The binder, a nanobody, covers a largely helical surface of the quinol monooxygenase YgiN from Granulicella, where nonpolar side chains lie among polar and charged ones. All structures and binding outcomes here come from computation, and none has been tested by experiment.

Target sequence: MAFFGGGEKVQVVAEIHARTGCKEAVRAMLTALVVPSRKENGCKQYHLHEDTKNPGSFDTCEEWASEALLEEHLGRAKQTLEQAEPLLDGDLKLVVLKLLV

Starting binder: QVQLQESGGGLVQAGGSLRLSCAASGTTFPVAFEGWYRQAPGKEREFVATIFDDGKTDYADSVKGRFTISRDNAKNTVYLQMNSLKPEDTAVYYCAVFALGLGLLLYWGQGTQVTVSS

Co-folded model of the target and the binder:
Amino acid sequence: MAFFGGGEKVQVVAEIHARTGCKEAVRAMLTALVVPSRKENGCKQYHLHEDTKNPGSFDTCEEWASEALLEEHLGRAKQTLEQAEPLLDGDLKLVVLKLLV
Amino acid sequence: QVQLQESGGGLVQAGGSLRLSCAASGTTFPVAFEGWYRQAPGKEREFVATIFDDGKTDYADSVKGRFTISRDNAKNTVYLQMNSLKPEDTAVYYCAVFALGLGLLLYWGQGTQVTVSS
């Protein structure tokens, strides 16, 4: 019996905000995550952005080969972000998207 | 596993000095940055100082000119020299290390109490 690998591709936008005085540390932390994330199974795109009008506010734009592979990534990312909570202003906001066009 | 142990806290009179140490033990790993944070009763944890792997430093405005962060790579230890202490510096001080290994690893110490009496 043949398996179909993966599911439908999914896209992610995540917002991360640094606490006052922590933007340099959070920028360094998020920057260090980019290459390891791109090497994870199923990662098709992973880009980090900083809001040009609000330094210390960051977004990721990501694409994953399937929801299952995204969930594996999110499990690792959640652990890291929980440890980083004293550096962060509020909770991470994450939207899982499907490409329409 | 990496463990961080802060030391050097205590009770000191205003105007005095303390030197905090953060010794890392366990597996050696590439470090992106290390820092000190503090939390006073009833307040959120706040940034104090950071030292990056290229040697650049950054400080909270409230401690600039009074506190100095440094690193001794041979001892795998980060220091915070705290001079001209004020009662508002009273807090639990935490060491933090960001390490890049097989994934993102952020480690916190258990904290050391600094109390500055007037």

Numbering is sequential along each chain, not by an antibody scheme. At the outset, binder F33, F52, F98 and L104 cover the target between E24 and L33, while Y37, R45, L106 and W108 meet the stretch from Q83 to L87. Binder E44 forms a salt bridge with target R19. Each trial modifies the parent sequence, meaning the best design so far.

## Trial 1

Consider F33Y + L106V. Relative to the parent sequence, predicted affinity is sharply lowered. F33, in CDR1, rests on target A25, A28 and M29, and L106, in CDR3, on Q83 and A84. A hydroxyl may suit that nonpolar patch poorly, but the variant has no reliable pose to confirm it.

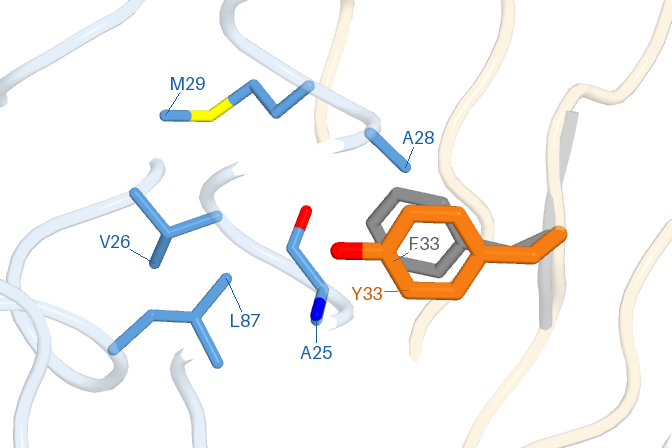
F33Y overlaid on the parent pose near target A25, A28 and M29, with the old side chain gray, the new orange and target residues blue. Throughout, dashed lines are the polar contacts of just the one model drawn; a bond that most other predictions lack is treated as absent in the text.

## Trial 2

As a result of F98W + L106V, much predicted affinity is lost. F98, in CDR3, lies against target M29 and A32, where a larger ring may not fit. The variant cannot be placed confidently, so crowding is only an inference.

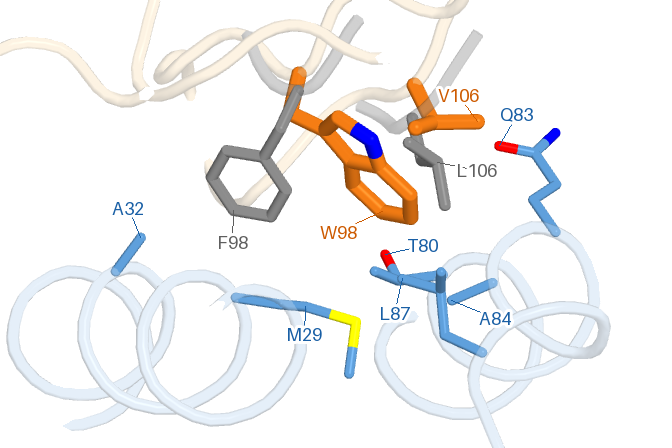
F98W + L106V beside target M29, A32, Q83 and A84.

## Trial 3

For F98L + L106Y, the computed consequence is a large loss of binding. The aromatic ring leaves target M29 and A32, and another appears at the position facing Q83 and A84. No dependable pose emerges to show which matters.

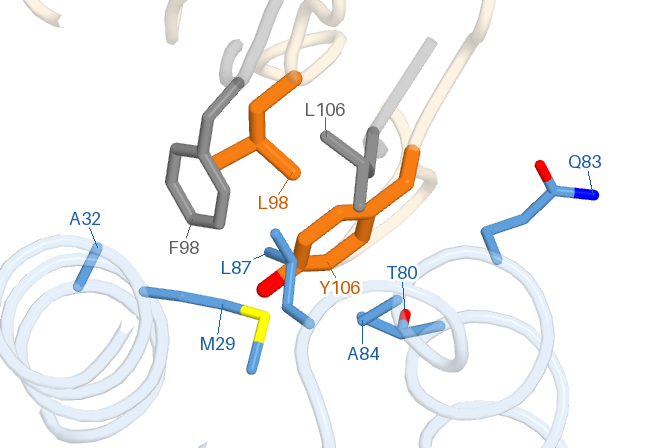
L106Y + F98L overlaid on the parent pose near target M29, A32, Q83 and A84.

## Trial 4

Through F98M + L106T, modelled affinity falls steeply. Flexible methionine replaces the flat ring on target M29, and threonine is shorter and more polar than the leucine on A84. Both could weaken packing, though the new contacts are unresolved.

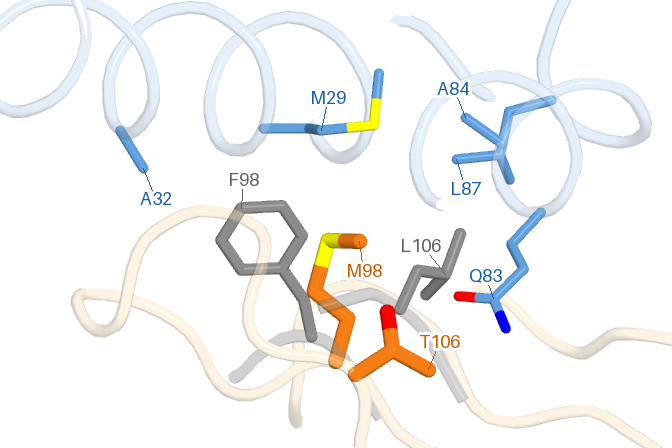
F98M + L106T beside target M29, A32, Q83 and A84.

## Trial 5

F98W + L104M + L106I sends predicted binding far downward. L104 packs against target M29 and L33, and its backbone hydrogen-bonds to T80. All three replacements are hydrophobic, yet no credible pose results, suggesting that shape matters as well.

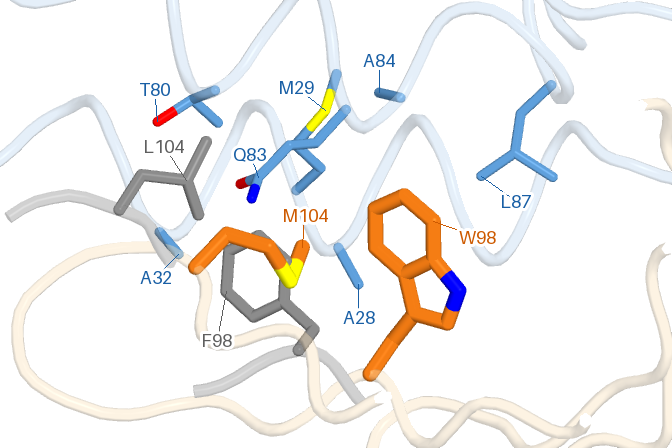
L104M + F98W near target M29, A32 and T80.

## Trial 6

Consider D53E + L106S. Expected affinity is greatly lowered. D53, in CDR2, has no stable target contact, so suspicion falls on serine giving up leucine's packing against Q83 and A84. The variant's placement is too uncertain to check this.

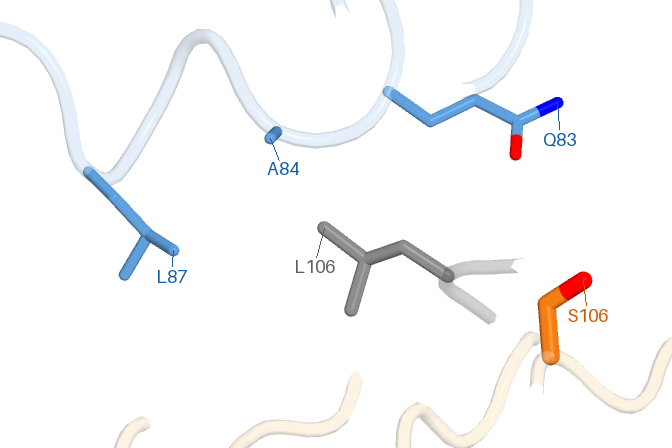
L106S beside target Q83, A84 and L87.

## Trial 7

With F98W + L106G, predicted affinity is lost. Glycine removes the side chain covering target Q83 and A84, while tryptophan adds bulk by M29. Again the pose is undetermined, and the two effects cannot be separated.

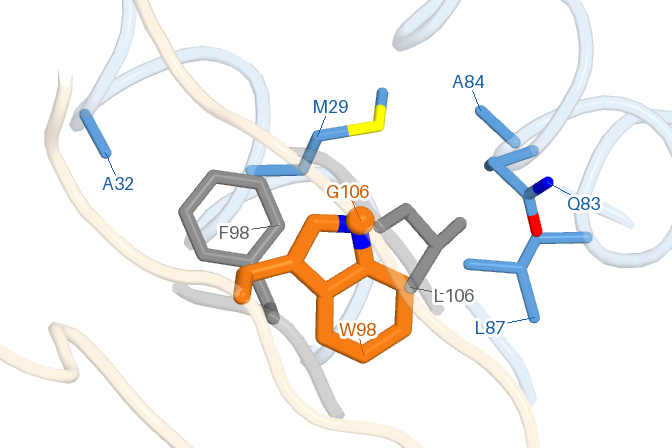
F98W + L106G near target M29, A32, Q83 and A84.

## Trial 8

For D58E + G103W, the computed consequence is a gain in binding, and this becomes the parent sequence. In CDR2, D58 only grazes target E24, whereas the longer glutamate packs against it, despite their like charges. In CDR3, G103 has no steady contact and tryptophan just brushes Q79. Added contact surface may help, but neither substitution is tested alone.

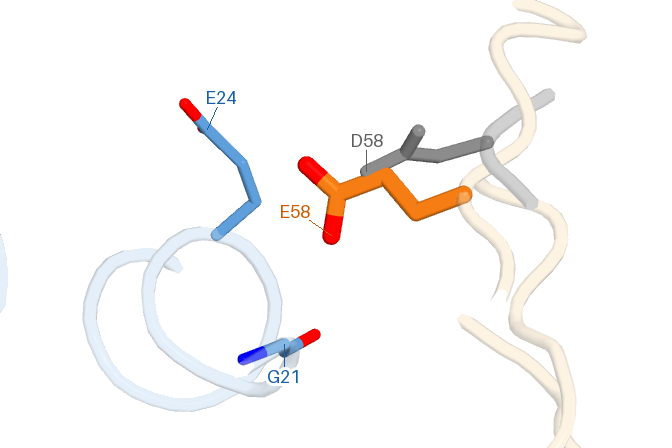
D58E beside target G21 and E24.

## Trial 9

Through F52L + L104V, modelled affinity falls sharply. The CDR2 ring of F52 covers target E24 and A25, and leucine fails to hold either. V104 keeps the L33 contact and the backbone hydrogen bond to T80, and adds P36, while binder L106 loses a contact the parent makes with L87. The missing ring seems the likelier cause.

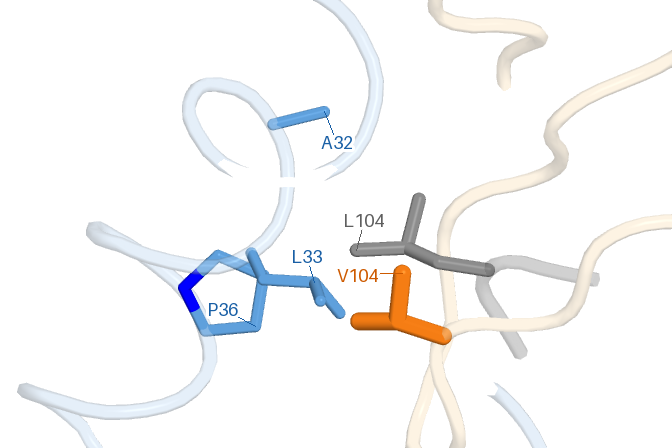
L104V beside target A32, L33 and P36.

## Trial 10

L105N + L106T moves predicted binding steeply downward. L105 skims target T80, and L106 lies on Q83, A84 and L87. Making both CDR3 residues polar may cost nonpolar burial, but there is no trustworthy pose to inspect.

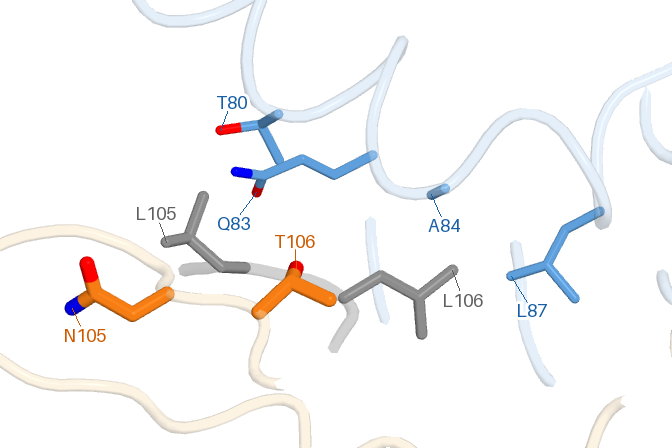
L106T + L105N near target T80, Q83, A84 and L87.

## Trial 11

Consider L100F + L105R. Predicted affinity is much lowered. In CDR3, F100 packs on target A32, which leucine only grazes, and R105 trades a glancing contact with T80 for one with Q79. These contacts do not explain the loss.

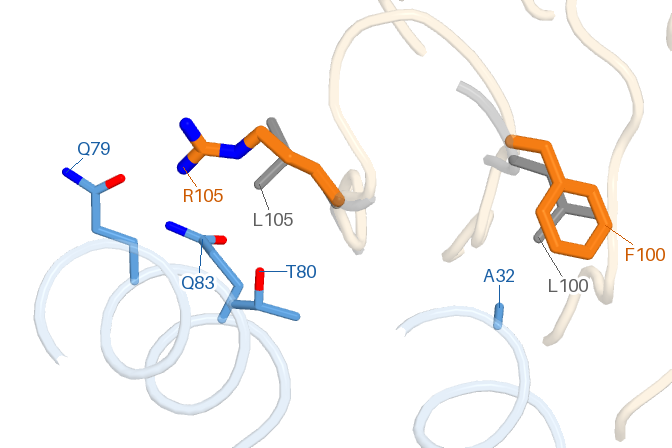
L105R + L100F near target A32, Q79 and T80.

## Trial 12

As a result of F52L + W103G + L106A, a great deal of modelled affinity is lost. L52 only brushes target E24 and A28, and G103 has no lasting contact. A106 gives up A84 and L87 but stays on Q83, with a backbone hydrogen bond. The pose shifts: binder L104 gains packing on T80, while F98 leaves M29 and A32. Removing two aromatic side chains plausibly contributes.

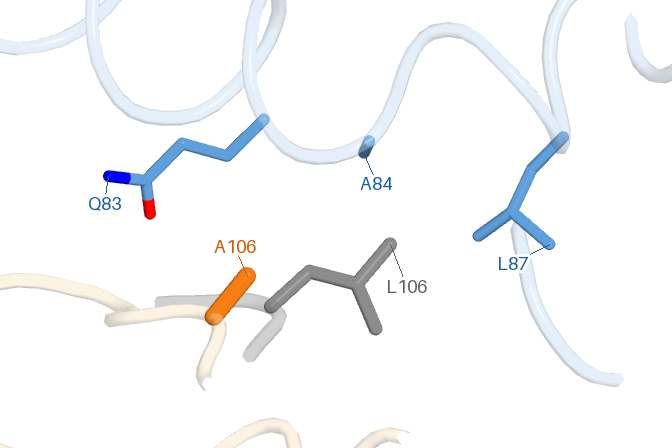
L106A beside target Q83, A84 and L87.

## Trial 13

For A32I + L104V + L106A, the computed consequence is a large gain in binding, giving a new parent sequence. Binder A32, in CDR1, has no steady contact, but isoleucine reaches target A28 and A32. V104 packs on target A32, L33 and T80, retaining its backbone hydrogen bond, and A106 keeps only Q83.

The binder settles differently: Y37 gains target P86 and E58 gains C22 while escaping the charge of E24, although E44 nears the like-charged E85 and F33 and F98 each shed a contact. L104V and L106A both appear in earlier losses, each alongside F52L, so context evidently matters. Smaller CDR3 side chains may permit the new seating while isoleucine fills a gap.

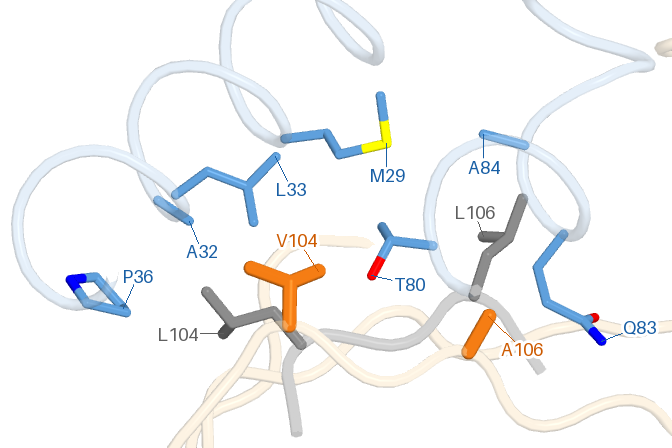
L104V + L106A near target A32, L33, T80 and Q83.

## Trial 14

Through F33L + E58I + L100I, expected affinity falls a long way. Parent E58 hydrogen-bonds to the backbone of target K23, E24 and A25, apparently capping the start of a helix. Isoleucine cannot do this and merely packs on E24. L33 of the binder keeps target A25 but loses M29 and L87, probably adding to the cost and outweighing I100's firmer contact with target A32.

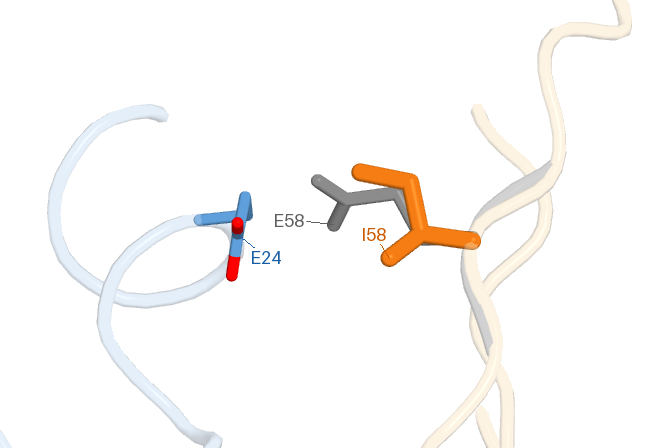
E58I beside target E24, with the old binder overlaid on the new pose.

## Trial 15

F98I + W103V + V104M drives predicted binding far downward. In the current parent, W103 spans target L33, P36, E40, R76 and A77, hydrogen-bonding to T80 and the R76 backbone. Valine has neither that reach nor a side-chain donor. F98's packing on M29 and A84 and V104's fit are also at stake, and no confident placement is found to apportion the loss.

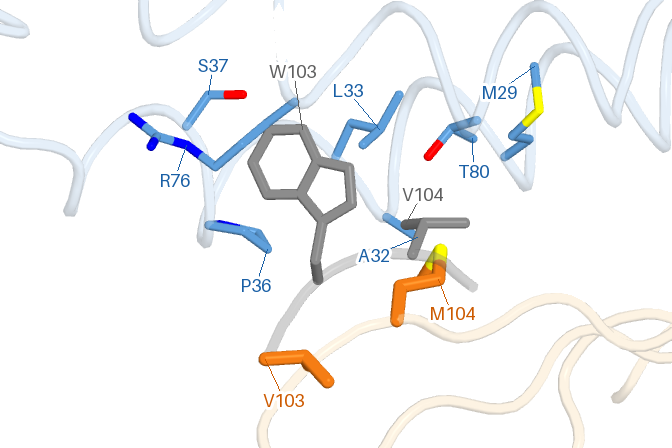
W103V + V104M overlaid on the parent pose near target L33, P36, R76 and T80.

## Trial 16

Consider F29I + E34T. Predicted affinity is raised, and both substitutions are kept. Neither CDR1 position holds a target contact before or after, but binder F33 regains target A28. An indirect effect on the loop's shape is possible, though the contacts leave the cause open.

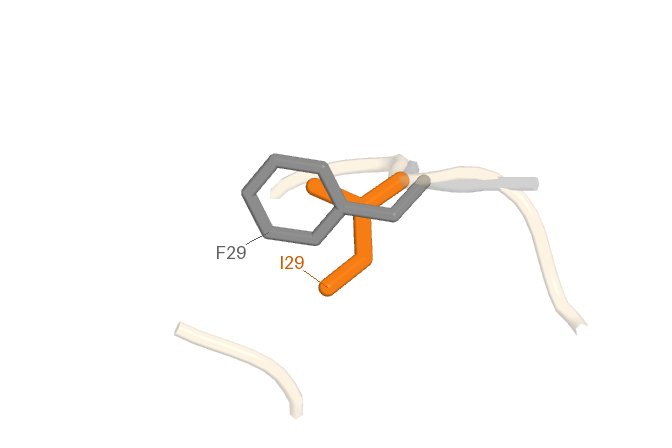
F29I, with no target residue close enough to be drawn.

## What the target wants

The best design comes from trial 16 and carries F29I + A32I + E34T + D58E + G103W + L104V + L106A. It has a confidently modelled interface and is predicted to bind far better than the start.

Final binder: QVQLQESGGGLVQAGGSLRLSCAASGTTIPVIFTGWYRQAPGKEREFVATIFDDGKTEYADSVKGRFTISRDNAKNTVYLQMNSLKPEDTAVYYCAVFALGLWVLAYWGQGTQVTVSS

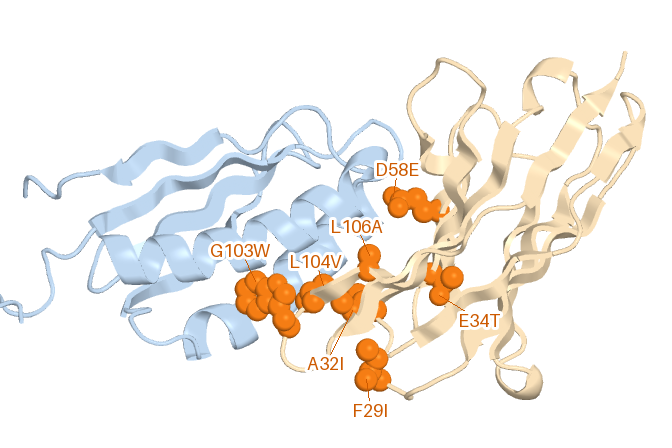
The final complex, with the target pale blue, the binder pale orange and the substituted side chains as orange spheres.

The predictions favor hydrophobic cover over target A25, A28, M29 and A32, supplied by phenylalanines at binder positions 33, 52 and 98 and isoleucine at 32. They favor glutamate at 58 to meet the K23 to A25 backbone, and tryptophan at 103 to bridge the surfaces around target L33 and R76. Compact valine at 104 and alanine at 106, whose backbones bond to T80 and Q83, are favored in combination with binder I32. Framework residues Y37, R45, F47 and W108, never varied, cover target P86 and L87, while E44 pairs with R19.

The predictions argue against replacing those phenylalanines, shrinking W103, making position 58 nonpolar, or putting polar residues at 105 and 106. Every trial combines substitutions, so these preferences are best supported as a set.